The starting design is an antibody Fv that lies across the strands and loops of its target, a lipocalin-like domain-containing protein from Cytophagales. Every structure and binding effect described here is computed, and none is measured.

Target: MSASHTWAQTGPAKKAQQLTPYELLQGVWATSKEENAVFWVRGSSLYYTDFQDTPVRYSITASKLTIYNEGTPSTSRIKKLTKDSLVYVNEFGFVGRMYKRK

Starting design: VH: QVQLVQSGAEVKKPGSSVKVSCKASGGTFSNYLVGWVRQAPGQGLEWVGSVDLIVRGRNYARKFQGRVTITADKSSNIAYMELTSLRFEDTAVYYCARYGGIRVKKSDSGSYGGMVVWGQGTTVTVSS VL: QSALTQPPSASGSPGQSVTISCTGTYNDSGEILPVSWYQQHAGKVPKLMIFEDNKRPSGVPDRFSGSKSGNTASLTVSGLQAEDEADYYCSSVDDNIDENVFGGGTKLTVL

A model of the two together, with the target as the first chain:
Amino acid sequence: MSASHTWAQTGPAKKAQQLTPYELLQGVWATSKEENAVFWVRGSSLYYTDFQDTPVRYSITASKLTIYNEGTPSTSRIKKLTKDSLVYVNEFGFVGRMYKRK
Amino acid sequence: QVQLVQSGAEVKKPGSSVKVSCKASGGTFSNYLVGWVRQAPGQGLEWVGSVDLIVRGRNYARKFQGRVTITADKSSNIAYMELTSLRFEDTAVYYCARYGGIRVKKSDSGSYGGMVVWGQGTTVTVSS
Amino acid sequence: QSALTQPPSASGSPGQSVTISCTGTYNDSGEILPVSWYQQHAGKVPKLMIFEDNKRPSGVPDRFSGSKSGNTASLTVSGLQAEDEADYYCSSVDDNIDENVFGGGTKLTVL
Repeated sequence: MSASHTWAQTGPAKKAQQLTPYELLQGVWATSKEENAVFWVRGSSLYYTDFQDTPVRYSITASKLTIYNEGTPSTSRIKKLTKDSLVYVNEFGFVGRMYKRK
Repeated sequence: QVQLVQSGAEVKKPGSSVKVSCKASGGTFSNYLVGWVRQAPGQGLEWVGSVDLIVRGRNYARKFQGRVTITADKSSNIAYMELTSLRFEDTAVYYCARYGGIRVKKSDSGSYGGMVVWGQGTTVTVSS
Repeated sequence: QSALTQPPSASGSPGQSVTISCTGTYNDSGEILPVSWYQQHAGKVPKLMIFEDNKRPSGVPDRFSGSKSGNTASLTVSGLQAEDEADYYCSSVDDNIDENVFGGGTKLTVL
């Protein structure tokens, strides 16, 4: 009885607090919670709102987001990524601040 | 190839506002990052701000504390920088510049980082 | 007092090499973010010479090269020519305030 309760303590509740960068990036992103979306991420595809018919692939770590455009890959440094916020610096020095929509 | 053509020189009084335009020809702003840089007489380059038209975001240098607004009209391919509450030290040449290379669509590529295409500059003189 | 420090001047004779440094004073990690270099002749608009530390745009001669180590970036001009006389600016992102910054500039004189 006591041994079976130990594994339950490490279950899904801790997984929600330990989401991977890939999982945190999923969803719809905008420049504020009141603005229209500027991109969304579903699985391994990223969709810019103004280019919905041309999804791009990406890769992500805790510190880097790489977008695989039809040209040269574009890598941004991630400053913050939570379940509802993303701050990044792209290779041109633009600082993006994004908030997840519902 | 893209060229950036800016509006003409301005002479302004302290406390007034200026709005500088930057029109892209031979290309578009809609897939690009556009920056504004100024240079006071005999001084170095100073970043004012940028707009990213793909993700619709804006960055401003804190030095301009709510005095600058950078906008763009995608349909006309014109970017604007408006600076308000002008001071004598705002006297400078103001440049727009387009960053190279990040494209969703391959056909637009130059693959450069940095400010690769520059406007001719707009001289703003603040004088009483 | 830029967050990127450049020497105010540099000089060399034709055919020699000159290196211009750009040091980040804001960088807690000991490394600066990717650096670009711009050339500006007197009375002219700036021109991008180097981006992403060491890459050249099309049309920039290969005698212009860039490097970066830790918090210092360098522009090297080899085979110095009279037309290389200009002001040179480095640029990067100040990671502490999330702003683009330029160095104060270096006036390169060809002797």

Numbering is sequential along each chain; binder residues are marked VH or VL, and unmarked ones are the target's. The VH loops cover two aromatic patches, Y48 with F51 and F92 with F94, and VH R56 pairs with D50. In CDR-L3, VL D95 and VL D98 form salt bridges to a basic patch of R77, K79 and R97. Each mutant is built on and compared with the template, the best design so far.

## Mutant 1

Q: What does VH N59Y + VH I102V + VH K105R do to the starting design?

A: Computed binding goes down sharply, and the template stays. In the template, VH N59 of CDR-H2 hydrogen-bonds to the V95 backbone, while in CDR-H3, VH I102 rests on F92 and VH K105 only grazes the target. Tyrosine may be too large to preserve that hydrogen bond, but the mutant cannot be placed reliably, so the cause remains open.

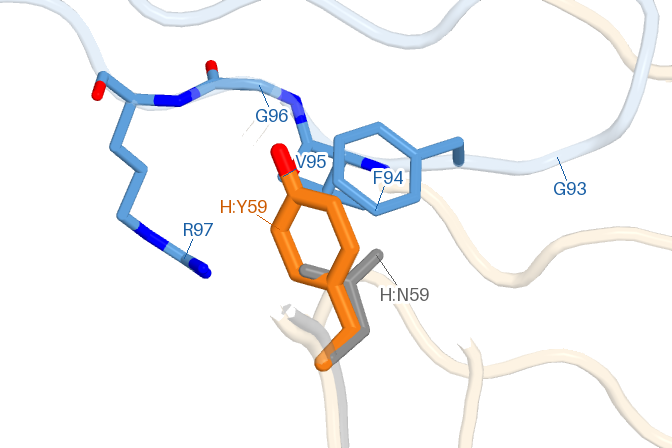
VH N59Y is laid onto the earlier pose near F94 and V95, with the old side chain gray, the new one orange and target residues blue. These views use one predicted model apiece and draw its polar contacts as dashes; a bond that most other predictions lack is treated as absent in the text.

## Mutant 2

Q: How does VH I54L, in CDR-H2, fare?

A: It is expected to enhance affinity greatly and becomes the template. Isoleucine lies against Y48; leucine reaches F51 as well, although VH K106 loses contact with E70. The side chains are equal in size, so moving the branch outward probably gives a better fit to this aromatic patch.

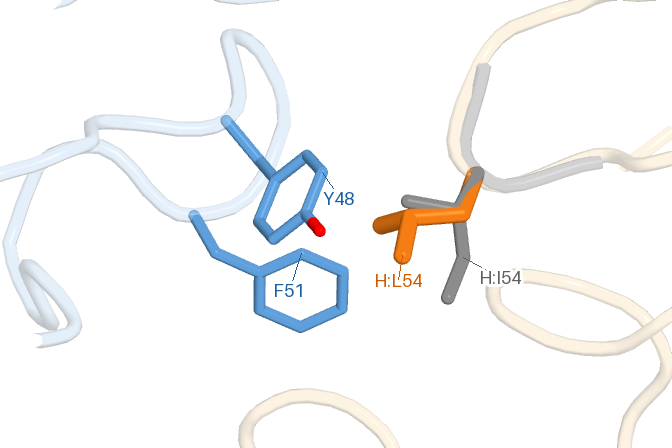
VH I54L is shown with Y48 and F51.

## Mutant 3

Q: What comes of VH S30R + VH Y99F + VH S111N + VL L33F?

A: This is a better predicted binder, and all four mutations carry forward. VH R30 in CDR-H1 reaches F51, where serine had no lasting contact. VH F99 in CDR-H3, lacking the hydroxyl, adds F94 to its contact with F92, while VH N111 stays off the target. In CDR-L1, VL F33 trades R77 for K79 and V89, and the R77 salt bridge passes from VL D95 to VL E31. Fuller coverage of nonpolar surface may explain the gain, though no one mutation can be credited.

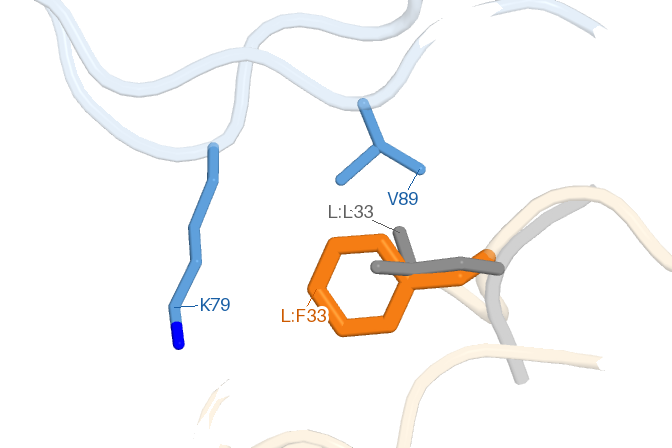
VL L33F is shown by K79 and V89, with the old binder laid onto the new pose.

## Mutant 4

Q: And VH G110D + VH M115V + VL E31D?

A: Computed binding goes up, making this the template. In CDR-H3, VH V115 settles against F92, which methionine did not hold, and VH D110 remains out of contact. The shorter VL D31 keeps the R77 salt bridge and adds a backbone hydrogen bond. VL E52 also pairs with R77, while VL D95 loses a backbone bond to K79. Either the new packing or the added bonding around R77 could be responsible.

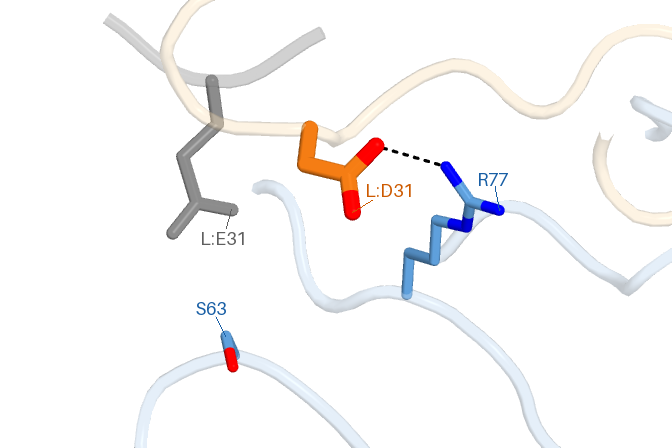
VL E31D is shown with S63 and R77.

## Mutant 5

Q: What is the effect of VH G100F + VH V115F + VL D98W + VL N100T?

A: The mutant is inferior by the score and is dropped. VL W98 spreads over V87, V89 and V95 but gives up the K79 salt bridge, and VL D31 loses its bridge to R77. VL T100 bonds to the backbone of G93 instead of F92. Both new VH phenylalanines merely brush F92, so the valine's packing is gone. Added hydrophobic bulk apparently does not repay these losses.

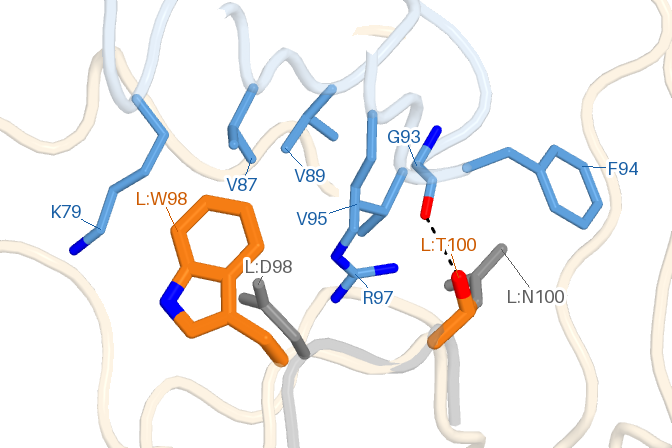
VL D98W + VL N100T are shown among K79, V87, V89, G93 and V95.

## Mutant 6

Q: Does VH L33I + VL F51W + VL D95Q change anything?

A: Predicted affinity is about the same, so the template stands. VH I33 meets F94 as leucine did. Framework residue VL W51 retains contact with E91 and F92 and adds a hydrogen bond to E91, whereas neutral VL Q95 forfeits the K79 salt bridge. Gain and loss may cancel.

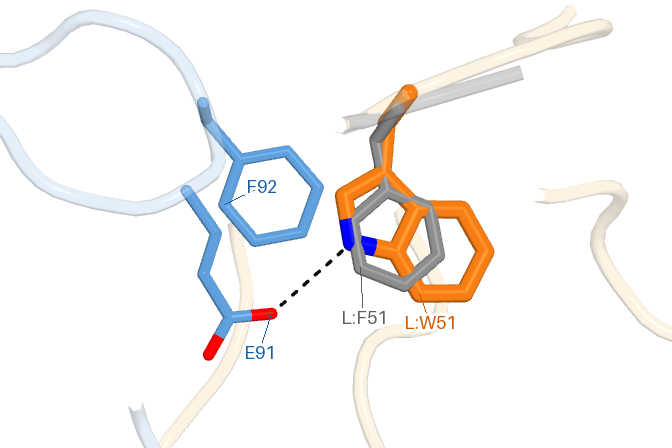
VL F51W is shown beside E91 and F92.

## Mutant 7

Q: What happens with VH G57H + VH F99Q + VL F33M + VL P34L?

A: The set is expected to reduce affinity greatly and is discarded. In the template, VH G57 hardly reaches T31, but VH F99 lies on F92 and F94, VL F33 on V89, and VL P34 on R77 and V89. Losing the aromatic rings or the rigid proline could undo this packing, though the mutant has no dependable pose to show it.

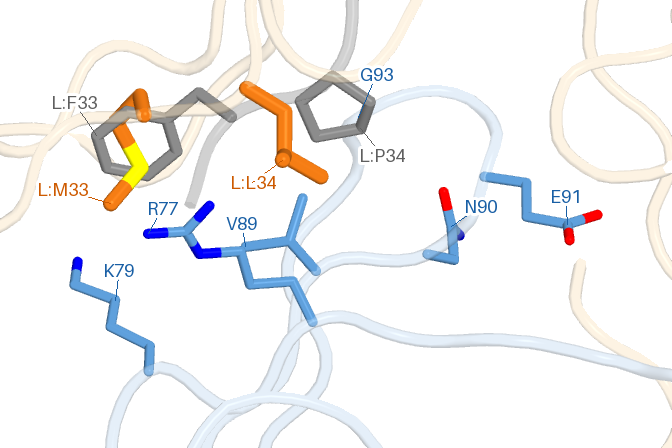
VL P34L + VL F33M are shown near R77, K79 and V89.

## Mutant 8

Q: How about VH V55F + VH V115I + VL I32W + VL P34K?

A: It is a far poorer predicted binder and is not kept. The pose moves: VH V55 in CDR-H2 sat against V38, Y48 and M98, but phenylalanine lies among F39, L65, I67, L86 and Y88, and VH L54 leaves Y48. VH I115 and VL K34 lose hold of the target, although VL W32 adds R77 to its K79 contact. The ring may be too big for the valine's site, but its effect is not isolated.

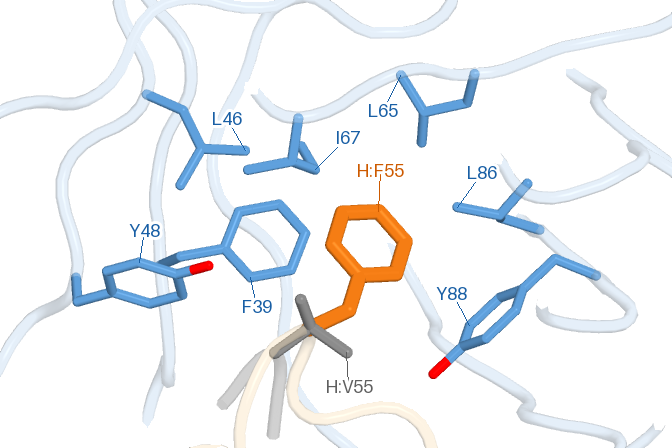
VH V55F is shown among F39, I67 and Y88, with the old binder laid onto the new pose.

## Mutant 9

Q: What does VH R103K do in CDR-H3?

A: Computed binding goes down, and arginine stays. VH R103 lies against E70 and makes backbone hydrogen bonds with N69 and E70, whereas lysine holds no stable contact. Since the charge is unchanged, the loss probably reflects how the loop sits.

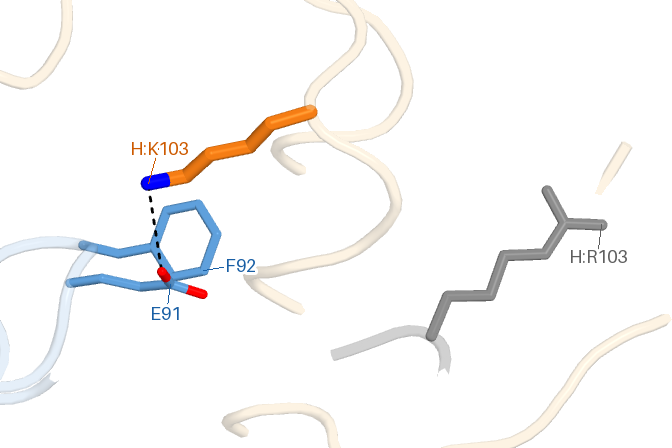
VH R103K is shown with E91 and F92, the old binder laid onto the new pose.

## Mutant 10

Q: What follows from VH L33D + VH S50E + VH N59S + VL D31I?

A: By the score it is far inferior, and the template holds. VH D33 loses F94, VH S59 loses the hydrogen bonds to V95 and R97, and VL I31 lets go of R77. The binder shifts, with VH E50 bonding to N90 and lying against F92 and F94. Placing acids by an aromatic patch while removing one from a basic patch plausibly mismatches both.

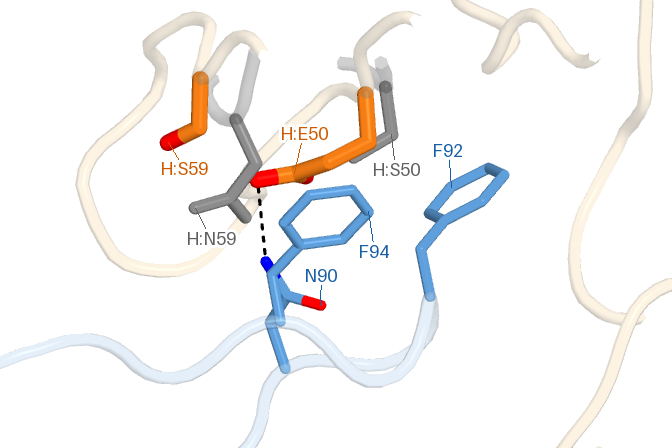
VH S50E + VH N59S are shown with N90, F92 and F94, the old binder laid onto the new pose.

## Mutant 11

Q: Where does VH F99Y + VL D53R + VL D95S lead?

A: Computed binding is essentially unchanged, as is the template. VH Y99 keeps F92 but loses F94, VL S95 gives up the K79 salt bridge, and VL R53 in CDR-L2 replaces a bridge to R77 with a like charge. These contacts would suggest a loss; new packing on F94 by VH D52 and VH N59 may compensate.

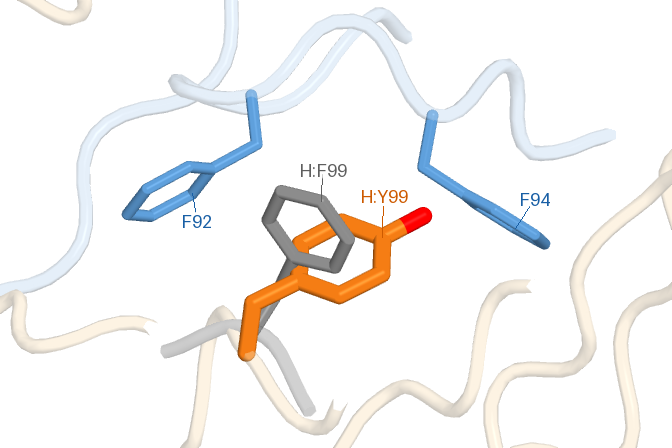
VH F99Y is shown with F92 and F94.

## Mutant 12

Q: How does VH L54N + VH G100S + VH D108Y + VL F33L compare?

A: Predicted affinity falls steeply, and none of it is kept. Polar VH N54 holds Y48 but loses F51, as do VH Y108 and the unchanged VH R30. VH S100 still only skims F92, and VL L33 lacks the phenylalanine's contact with V89. Uncovering F51 is a likely contributor.

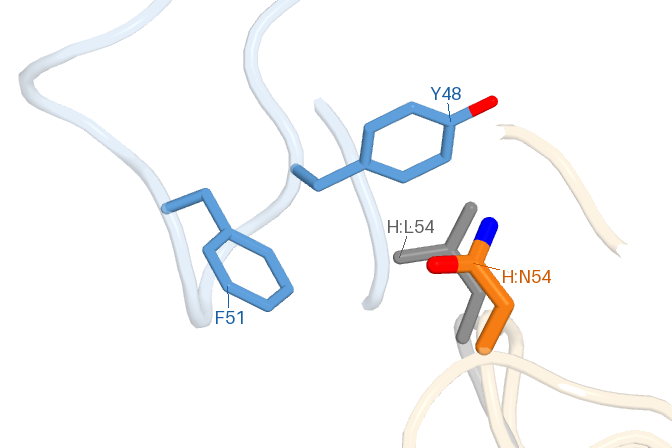
VH L54N is shown beside Y48 and F51.

## Mutant 13

Q: What about VH G100K alone?

A: It scores about level with the template, which remains. Lysine reaches from CDR-H3 to form a salt bridge with E91, where glycine only skimmed F92. Meanwhile VH R30 leaves F51 and VH R103 loses its backbone bond with E70, so rearrangement may offset the new charge pair.

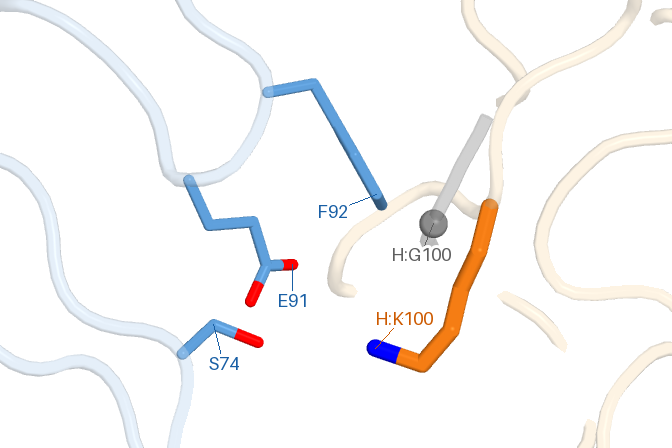
VH G100K is shown near S74, E91 and F92.

## Mutant 14

Q: What results from VH R103V + VL I32T + VL F33L?

A: Little change in affinity is expected, and the template is retained. VH V103 preserves the backbone bonds to N69 and E70 that lysine lost, suggesting that they matter more than positive charge here. VL T32 swaps K79 packing for hydrogen bonds to R77, perhaps balancing a looser VL L33 on V89 and the loss of the VL D31 salt bridge.

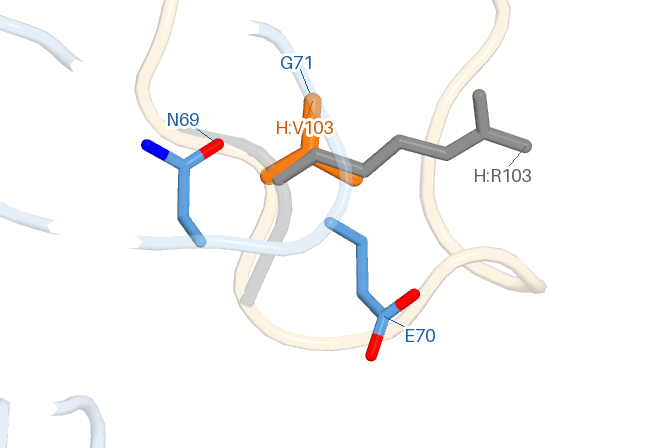
VH R103V is shown along N69, E70 and G71.

## Mutant 15

Q: How does VH L54F perform?

A: It is a poorer predicted binder, so leucine stays. Phenylalanine still touches Y48 and F51, but VH R30 and VH N31 lose F51, and VH V55 loses Y48. The larger ring seems to keep its own contacts at its neighbors' expense.

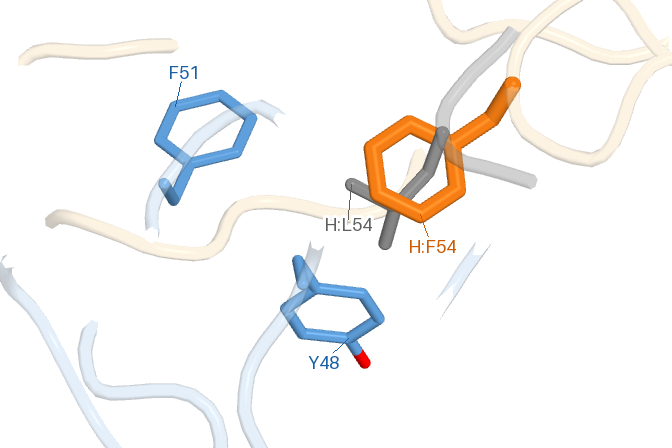
VH L54F is shown with Y48 and F51.

## Mutant 16

Q: What does VH V55I do?

A: This mutation is expected to reduce affinity and is not adopted. Isoleucine meets Y88 in place of V38, Y48 and M98, and in the altered pose VH L54 leaves Y48 and F51. The phenylalanine mutant also moved, suggesting that this site has little room for even one more carbon.

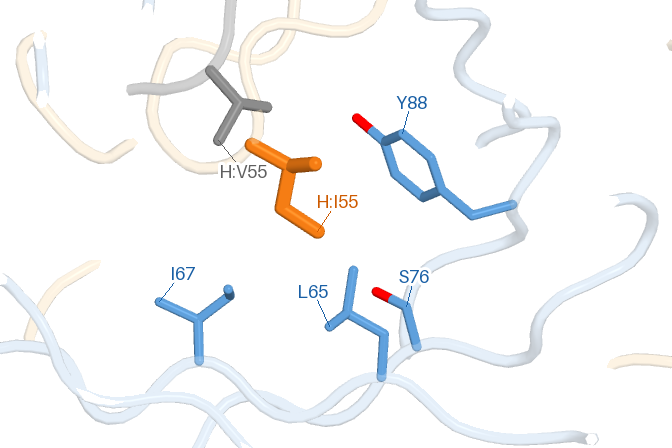
VH V55I is shown near L65, I67 and Y88, with the old binder laid onto the new pose.

## The best design and what the target wants

Mutant 4 is the best overall, a far better predicted binder than the start, with a confidently modelled interface. It carries VH S30R + VH I54L + VH Y99F + VH G110D + VH S111N + VH M115V + VL E31D + VL L33F.

Final design: VH: QVQLVQSGAEVKKPGSSVKVSCKASGGTFRNYLVGWVRQAPGQGLEWVGSVDLLVRGRNYARKFQGRVTITADKSSNIAYMELTSLRFEDTAVYYCARFGGIRVKKSDSDNYGGVVVWGQGTTVTVSS VL: QSALTQPPSASGSPGQSVTISCTGTYNDSGDIFPVSWYQQHAGKVPKLMIFEDNKRPSGVPDRFSGSKSGNTASLTVSGLQAEDEADYYCSSVDDNIDENVFGGGTKLTVL

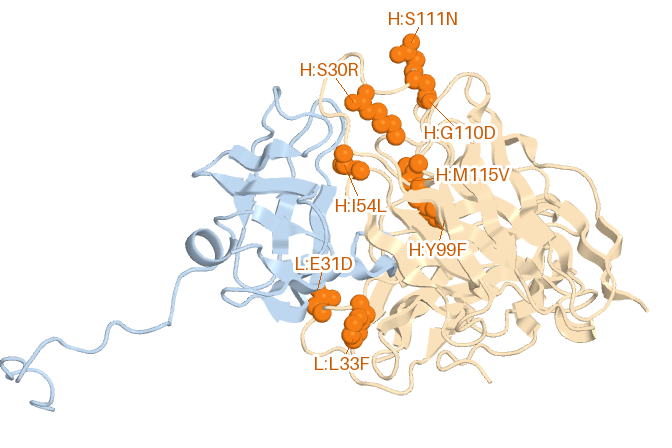
The final complex shows the target in pale blue and the binder in pale orange, with side chains that differ from the start as orange spheres.

The predictions most clearly favor closely sized aliphatic side chains in CDR-H2: VH L54 against Y48 and F51, and VH V55 against V38, Y48 and M98. They also favor a CDR-H3 backbone bonded to N69 and E70, which arginine or valine at VH 103 allows and lysine does not.

On evidence from combined mutations, they favor nonpolar cover for F92 and F94 from VH L33, VH F99 and VH V115, and for V89 from VL F33 and VL P34, with VH N59 hydrogen-bonding to V95 and R97. Acids such as VL D31 and VL D98 suit R77 and K79, although some salt bridges there can be lost without a net predicted cost.

The changes to avoid are extra bulk at VH 54 or VH 55 and, less certainly, polar replacements on the aromatic patches. A new contact offers little predicted benefit when it displaces those around it.